The surface that the nanobody (VHH) came to cover was mostly helical, with an adjoining loop at the end of the target's chain, and it mixed hydrophobic side chains with polar and charged ones. The target was a periplasmic heavy metal sensor from Flavobacteriaceae, or possibly one domain of it.

Target sequence: MRIKGSTILLLGLLFAQVNFAQMADCTLGLGGKDTEVIIKVFHLNEEQKSQLDMWVAEYQLSSRLIQEEVDQLLESHPQKTPEDLEKLAVKYNTLKTKLFNISRAYDQELIALFDQRQYEVYLELCNEVNRKPMSKSANEH

Starting nanobody: QVQLVESGGGLVQPGRSLRLSCAASGYDFRIIIAAWYRQAPGKQRELVASIIGRDDIDYADSVKGRFTISRDNGKNTVYLQMNSLKPEDTAVYYCNVNLLPYWGQGTQVTVSS

Computed backbone of the complex, before any changes:
């Protein structure tokens, strides 16, 4: 089964956070600007849409607060010496990793709501972009 | 409206254990992010432990190896197992879920000989 043109738009969405991963997870970027594309591509039912809307609001609050910390860090941290820059880089990378992990956590919950057909579409998308699909099962540690 | 109720605190001797619980009610969402904070008198609130998603668990250096955060979405509850308690662990402990701006009253933990 071939993936349609709106899937190509999702491919751009899937690359958004690759900077932090080696063999990148197949993330959807829940809470980004492409929420409507997610609804369309996966044909979310009304219950799934309602849950997605709640998670988008939660994510936007969480990511905004952490992004504000990033902005404050970049504005106020000393940047004069190599030691300053090294300490700044560590703190910056910690915040960026937290943003990525939060986004990924919400994507995992959305994928756990997929039915069989929706998950098969997801696997096809991941295969097309050579990304590791996240498991439907939420309970593995 | 989300309501959080922390419990399980108390007065204990150094070296003992406590298990804190945080019951989340009045909501219809899953606990995806769980965190415990603590605040001692005259000090800033500090993050103690967090879970983000399935596999991102983090602890403050001062509690690593002694404290364990967990959650049970079947019971809408977050836990903090605190072992080998020290006087410097004395604080009011607060939970947070999904980074939402809702807080409970906290639960007092006092570690004193």
């Amino acid at each position: 089964m071939r993936i349609k043109g709106s899937t190509i738009l999702l491919l751009g969405l899937l690359f958004a956070q690759v900077n932090f991963a080696q063999m990148a997870d197949c993330t959807l970027g829940l809470g980004g600007k492409d929420t409507e594309v997610i609804i369309k591509v996966f044909h979310l039912n009304e219950e799934q849409k309602s849950q997605l809307d709640m998670w988008v609001a939660e994510y936007q609050l969480s990511s905004r607060l952490i992004q504000e910390e990033v902005d404050q860090l970049l504005e106020s941290h000393p940047q004069k010496t190599p030691e300053d820059l090294e300490k700044l880089a560590v703190k910056y990378n910690t915040l960026k990793t937290k943003l990525f992990n939060i986004s990924r956590a919400y994507d995992q919950e959305l994928i756990a709501l997929f039915d069989q057909r929706q998950y098969e579409v997801y696997l096809e998308l991941c295969n097309e972009v050579n990304r590791k699909p996240m498991s439907k099962s939420a309970n593995e540690h | 409206q989300v309501q959080l109720v922390e419990s399980g605190g108390g007065l204990v001797q150094p070296g003992r254990s406590l298990r804190l619980s945080c019951a989340a009610s009045g909501y219809d969402f899953r606990i995806i992010i769980a965190a415990w904070y603590r605040q001692a008198p005259g000090k800033q609130r500090e993050l103690v432990a967090s879970i983000i998603g399935r596999d991102d668990i983090d602890y403050a250096d001062s509690v690593k190896g002694r404290f364990t955060i967990s959650r049970d979405n079947g019971k809408n509850t977050v836990y903090l197992q605190m072992n080998s308690l020290k006087p410097e662990d004395t604080a009011v402990y607060y939970c947070n879920v999904n980074l939402l701006p809702y807080w409970g009253q906290g639960t007092q933990v006092t570690v004193s000989s």

All structures here were modeled, and every statement about binding is a prediction from those models rather than a measurement. Residues are numbered sequentially along each chain, without an antibody numbering scheme. Each candidate was made by editing the best nanobody so far, called the parent, and was compared with it. The first parent was the starting design, which the modeling could not place reliably on the target.

## Candidate 1: Asn98Ser

The edit Asn98Ser, in the binder's CDR3, gave a predicted loss. Serine kept the position polar but shortened its reach. Neither the parent nor the candidate had a trustworthy binding mode, so no particular contact could be blamed, and the edit was dropped.

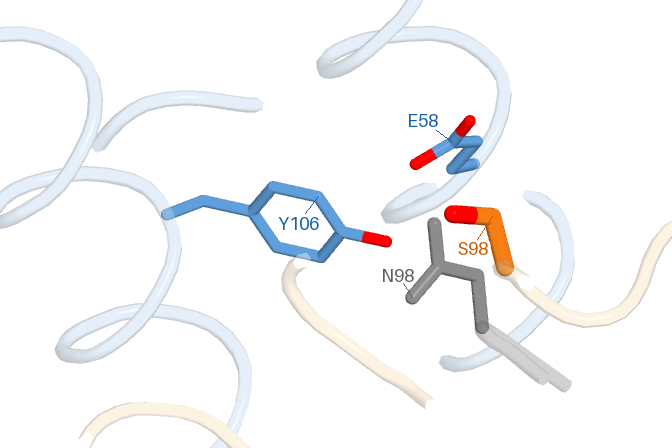
The binder's Asn98Ser edit near target Glu58 and Tyr106, with the old side chain in gray, the new one in orange and target residues in blue. In every panel, a dashed line is a polar contact in that particular model; the text counts only contacts that most of the models share.

## Candidate 2: Leu100Gly

With Leu100Gly, also in CDR3, predicted affinity was lower. Glycine removes a hydrophobic side chain and makes the backbone more flexible. Either change could have mattered, but the binder's placement remained too uncertain to tell, and Leu100 stayed.

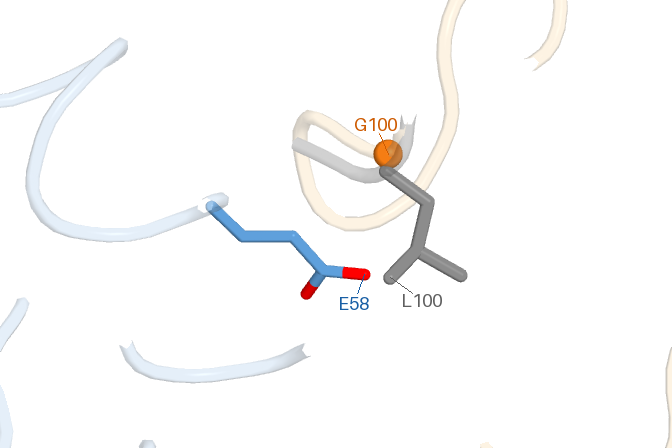
Leu100Gly near target Glu58, with the old binder laid onto the new pose.

## Candidate 3: Ile33Phe

Ile33Phe in CDR1 was predicted to be harmful. It exchanged a compact, branched side chain for a larger aromatic ring. The extra hydrophobic surface did not settle the binder on the target, leaving no dependable contacts to explain the result. The parent kept its isoleucine.

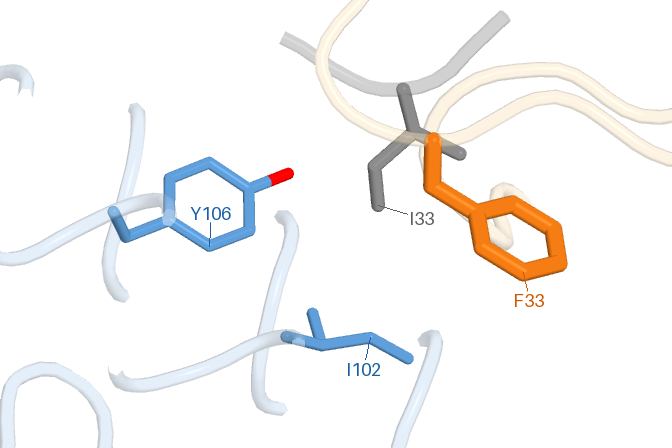
Ile33Phe, shown with target Ile102 and Tyr106.

## Candidate 4: Ile32Pro

The candidate carrying Ile32Pro in CDR1 was expected to be a weaker binder. Proline restricts the backbone and removes its amide hydrogen, so it may have disturbed the loop, though the docking was again too uncertain to show this. The starting design remained the parent.

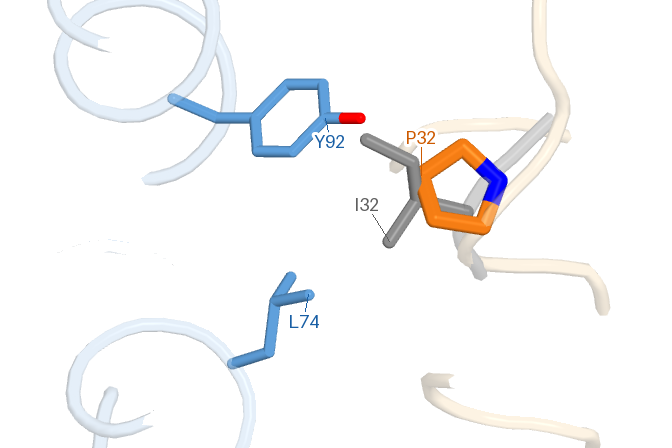
Ile32Pro near target Leu74 and Tyr92, with the old binder laid onto the new pose.

## Candidate 5: Leu99Phe

Leu99Phe in CDR3 brought a large predicted gain. The binder now took up a well-defined position, with Phe99 resting against the target's Ser62, Leu65, Ile66 and Ile102.

That patch was largely hydrophobic and drew on separate helical stretches of the target. The ring plausibly reached across it better than leucine could, burying enough nonpolar surface to anchor the loop. This candidate became the parent.

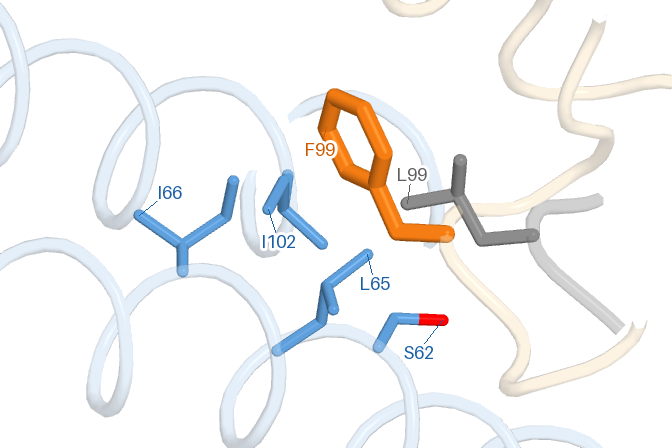
Leu99Phe, shown with target Ser62, Leu65, Ile66 and Ile102.

## Candidate 6: Asn98Ser and Leu100Gly

Combining Asn98Ser and Leu100Gly, on either side of Phe99, produced a predicted loss. In the parent, Asn98 hydrogen-bonded to target Glu58 and made a backbone hydrogen bond with target Ser62. Serine kept the backbone bond but lost the one to Glu58, probably for lack of reach. Leu100 had lain against target Leu61, which glycine only grazed.

Elsewhere, the binder's Phe29 gained packing with target Met54 and its Arg30 formed a salt bridge with target Glu140, while its Ile32 came away from target Ala105. The gains apparently fell short of the losses, though the cost could not be divided between the edits. Neither was kept.

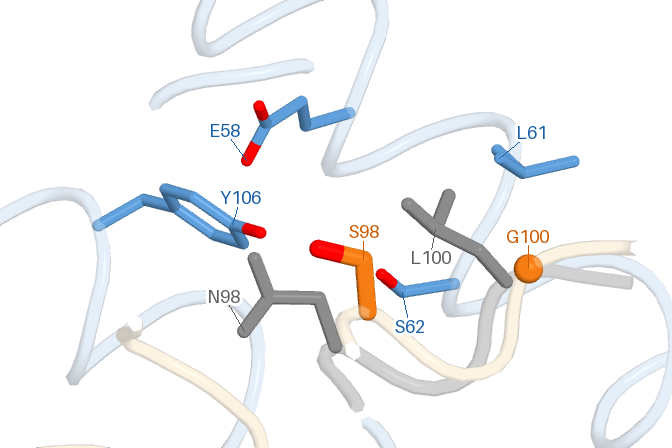
Asn98Ser and Leu100Gly, shown with target Glu58, Leu61, Ser62 and Tyr106.

## Candidate 7: Asn96Val

Predicted affinity fell with Asn96Val, at the base of CDR3. Asn96 had made no consistent contact with the target, and valine just brushed target Leu65. The binder's Tyr37 also gained packing against Leu65, and its Pro101 against target Leu61.

These added contacts did not explain a loss. The asparagine may have helped shape the loop from within the nanobody, and it was retained.

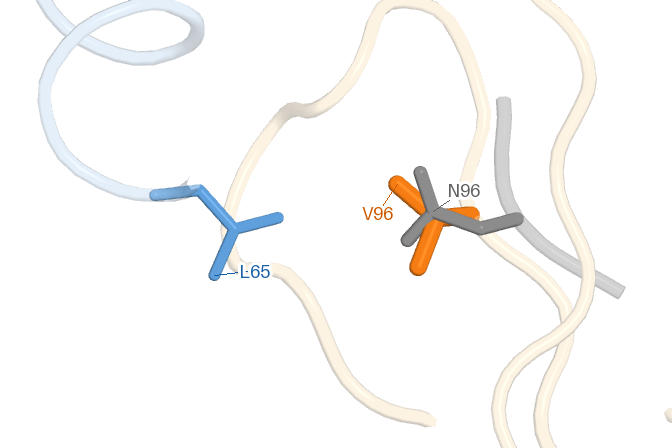
Asn96Val, shown with target Leu65.

## Candidate 8: Asp28Thr and Phe99Met

Together, Asp28Thr in CDR1 and Phe99Met in CDR3 were predicted to be helpful. Asp28 had stayed clear of the target, whereas threonine lightly touched target Glu58. Met99 still lay against target Ser62, Leu65 and Ile66 but gave up Ile102. The backbone hydrogen bond between binder Asn98 and Ser62 also disappeared, as did the close packing of binder Leu100 with target Leu61.

The contacts alone therefore did not account for the improvement. Removing a negative charge near Glu58 may have eased repulsion, and flexible methionine may have fitted the hydrophobic patch more comfortably than a rigid ring. Neither edit could be credited separately, and both passed into the new parent.

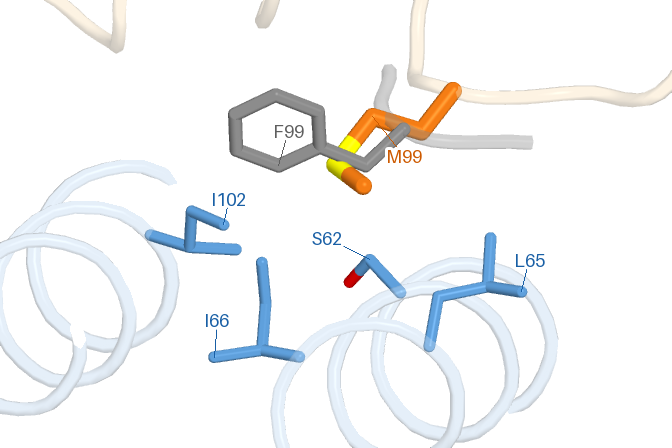
Phe99Met, shown with target Ser62, Leu65, Ile66 and Ile102.

## Candidate 9: Asn98Pro

A large predicted loss followed Asn98Pro in CDR3. The parent's Asn98 hydrogen-bonded to target Glu58, and with proline there the binder could no longer be placed with confidence.

Proline cannot donate a hydrogen bond, and it may also have bent the backbone right beside Met99. Along with the serine results, this suggested that the position needed a donor long enough to meet Glu58. The edit was discarded.

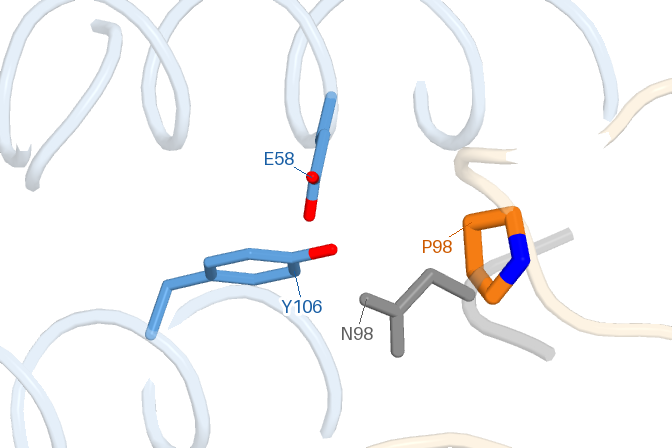
Asn98Pro near target Glu58 and Tyr106, with the variant laid onto the earlier design's pose.

## Candidate 10: Leu100Ile

Leu100Ile in CDR3 lowered predicted affinity. By this stage Leu100 only skimmed target Glu58 and Leu61, and isoleucine kept just the faint contact with Leu61.

So small a difference was a thin explanation. Isoleucine is as hydrophobic as leucine but branches closer to the backbone, so it may have suited the loop's shape less well. Leucine stayed.

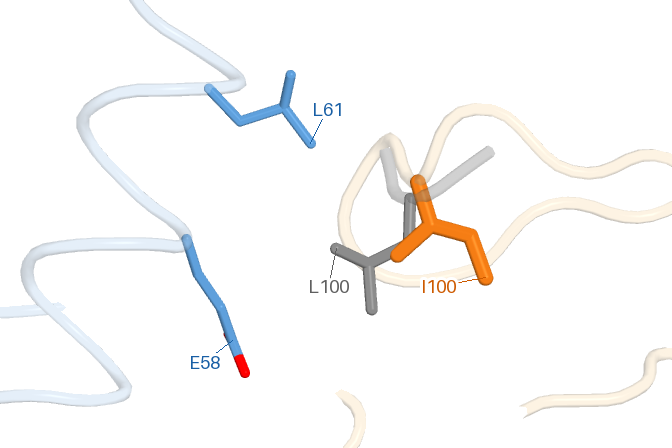
Leu100Ile, shown with target Glu58 and Leu61.

## Candidate 11: Arg54Asp and Asn98Lys

The pair Arg54Asp in CDR2 and Asn98Lys in CDR3 was predicted to be very harmful. In the parent, Arg54 hydrogen-bonded to the backbone of target Ser137 in the terminal loop, and Asn98 to target Glu58. The candidate had no reliable binding mode.

Aspartate could not replace arginine's long reach or its hydrogen bond donors, and it put a negative charge near a loop containing target Glu140. Lysine might in principle have paired with Glu58, but was perhaps too long for the space. Either edit or both could have been responsible, and both were dropped.

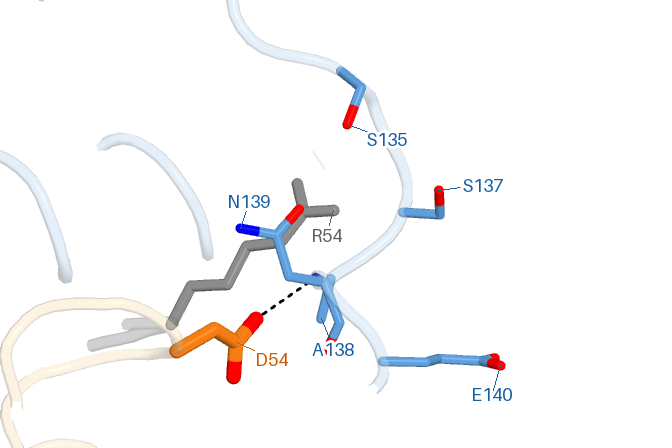
Arg54Asp, shown with target Ser135, Ser137, Ala138, Asn139 and Glu140.

## Candidate 12: Ile52Leu

With Ile52Leu in CDR2, the nanobody was expected to be a much weaker binder. Ile52 had nestled against the target's Lys98, Asn101 and Ile102, and leucine lost the contact with Lys98. Nearby, the binder's Asp56 lost both its hydrogen bond and its packing with Asn101.

Moving a single branch point thus seemed to unsettle the neighboring part of CDR2, suggesting that shape mattered here beyond hydrophobicity. The parent was unchanged.

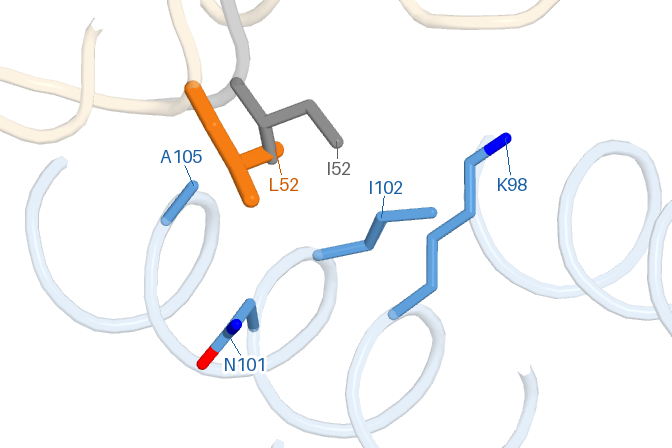
Ile52Leu, shown with target Lys98, Asn101, Ile102 and Ala105.

## Candidate 13: Asp56Pro

Predicted affinity was far lower after Asp56Pro in CDR2. Asp56 had leaned against target Asn101 and hydrogen-bonded to it, and the proline candidate had no convincing placement at all.

Proline removed the polar side chain and constrained the backbone at once. A distorted CDR2 was a plausible cause, since that could also have displaced the binder's Ile52 and Arg54. The edit was not carried forward.

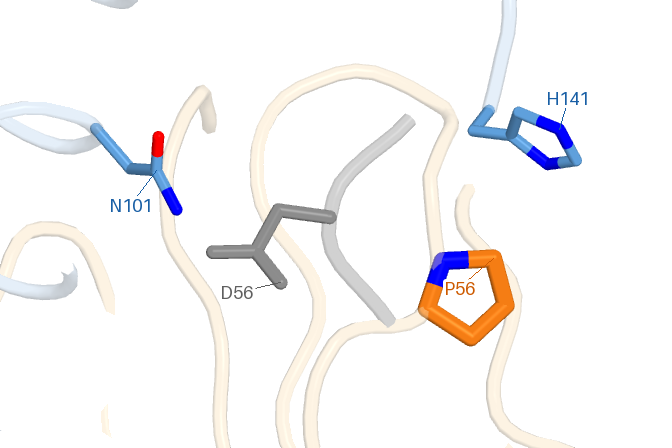
Asp56Pro near target Asn101 and His141, with the variant laid onto the earlier design's pose.

## Candidate 14: Ile57Met

Ile57Met in CDR2 led to a large predicted loss. Ile57 had only a glancing contact with target His141, and methionine made no lasting contact with the target.

That was too little to explain the size of the effect. The branched isoleucine may have braced CDR2 in a way that flexible methionine could not, and it was kept.

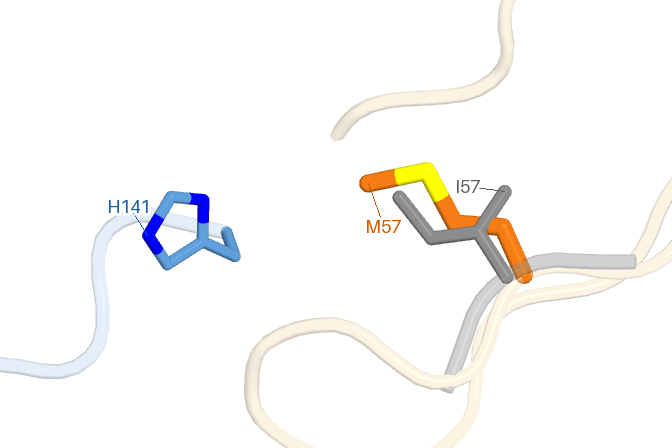
Ile57Met, shown with target His141.

## Candidate 15: Asp56Asn

For Asp56Asn in CDR2, the result was a predicted gain. Asparagine still sat against target Asn101, although the hydrogen bond was gone. Meanwhile Arg71, in the binder's framework, formed a salt bridge with target Glu140.

The edit preserved the side chain's size while removing its negative charge, which may have made it easier for Arg71 and Glu140 to pair. It also suggested that proline's cost had come from something other than the missing hydrogen bond. This candidate became the parent.

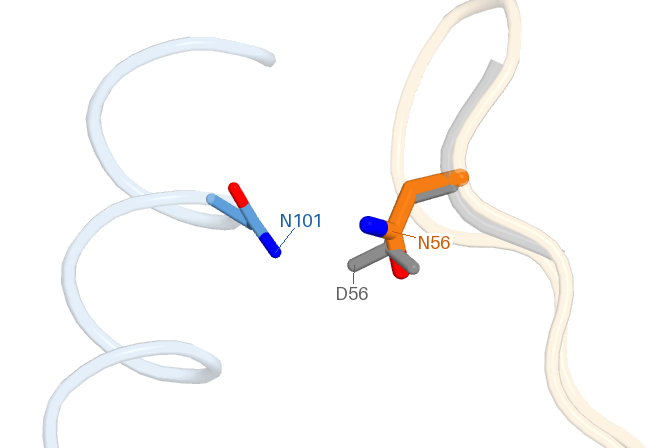
Asp56Asn, shown with target Asn101.

## Candidate 16: Phe29Gly and Leu100Asp

The candidate with Phe29Gly in CDR1 and Leu100Asp in CDR3 had much lower predicted affinity. Phe29 had covered target Gln51 and Met54, while glycine retained only a trace of contact with Met54. Leu100 had lightly met target Glu58 and Leu61, and aspartate engaged neither.

The binder's Met99 picked up contact with target Lys98, but its Ile52 lost that same partner, and its Asn98 no longer hydrogen-bonded to Glu58. Stripping away the ring and placing an acid near Glu58 were both plausible causes, and they could not be separated. Both edits were rejected.

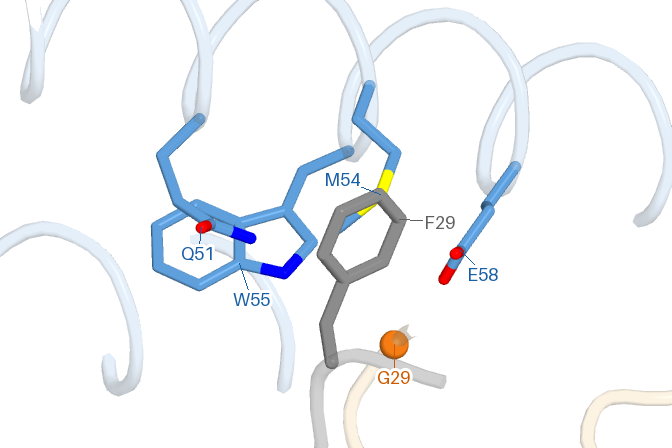
Phe29Gly, shown with target Gln51, Met54, Trp55 and Glu58.

## Candidate 17: Met99Leu

Met99Leu, which restored the starting residue in CDR3, was predicted to be strongly harmful. Methionine had spanned target Ser62, Leu65 and Ile66, but leucine held only Ser62. The salt bridge between binder Arg71 and target Glu140 was lost too.

This agreed with the earlier gain from phenylalanine. Both methionine and phenylalanine extend farther than leucine, which appeared unable to reach the hydrophobic part of the patch. Met99 stayed.

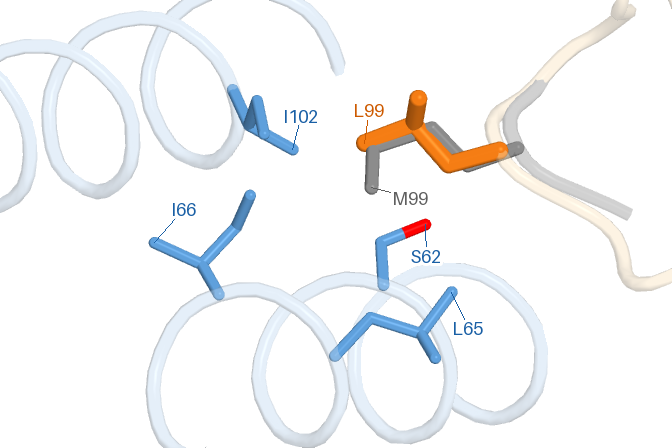
Met99Leu, shown with target Ser62, Leu65, Ile66 and Ile102.

## The final design

The best design overall was candidate 15, which differed from the start by Asp28Thr, Asp56Asn and Leu99Met. It had a confidently modeled interface and was expected to be a far stronger binder than the starting nanobody.

Final nanobody: QVQLVESGGGLVQPGRSLRLSCAASGYTFRIIIAAWYRQAPGKQRELVASIIGRDNIDYADSVKGRFTISRDNGKNTVYLQMNSLKPEDTAVYYCNVNMLPYWGQGTQVTVSS

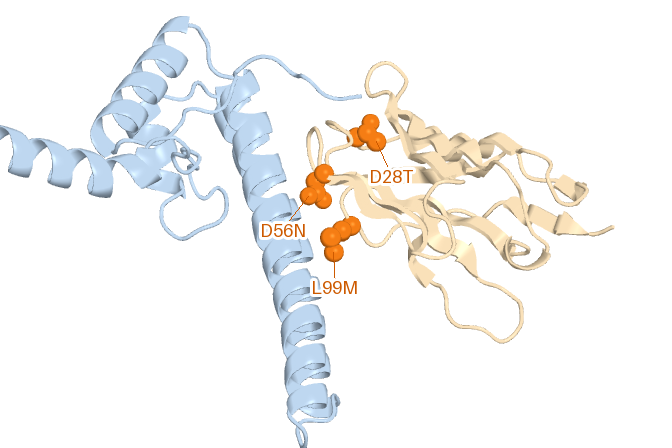
The whole final complex, with the target in pale blue, the binder in pale orange and the side chains that differ from the start as orange spheres.

## What the predictions favored

The clearest preference was for a long hydrophobic side chain, methionine or phenylalanine, at binder position 99, reaching target Leu65 and Ile66. Beside it, the models favored asparagine at 98 as a hydrogen bond donor to target Glu58, and leucine at 100.

In CDR2 they favored isoleucine at 52, fitted against target Lys98, Asn101 and Ile102, and neutral asparagine at 56, against Asn101. Binder Arg54 lay along target Gln108 and Ala138 and hydrogen-bonded to the backbone of Lys136 and Ser137, though it was never edited alone.

CDR1 supplied further hydrophobic contact, with Phe29 on target Gln51 and Met54, Ile32 on target Trp55, Ala105, Tyr106 and Glu109, and Ile33 on target Ile102. Positive charge appeared to suit the target's glutamates, as binder Arg30 paired with Glu109 and Glu140, and binder Arg71 with Glu140.

The predictions argued against proline at binder positions 32, 56 and 98, and against trimming contact side chains to glycine. They also leaned against acidic residues facing this surface, although only position 56 tested that in isolation. Even mild hydrophobic swaps at 52, 57, 99 and 100 could bring predicted losses, so the models favored matching each side chain's length and branching as well as its chemistry.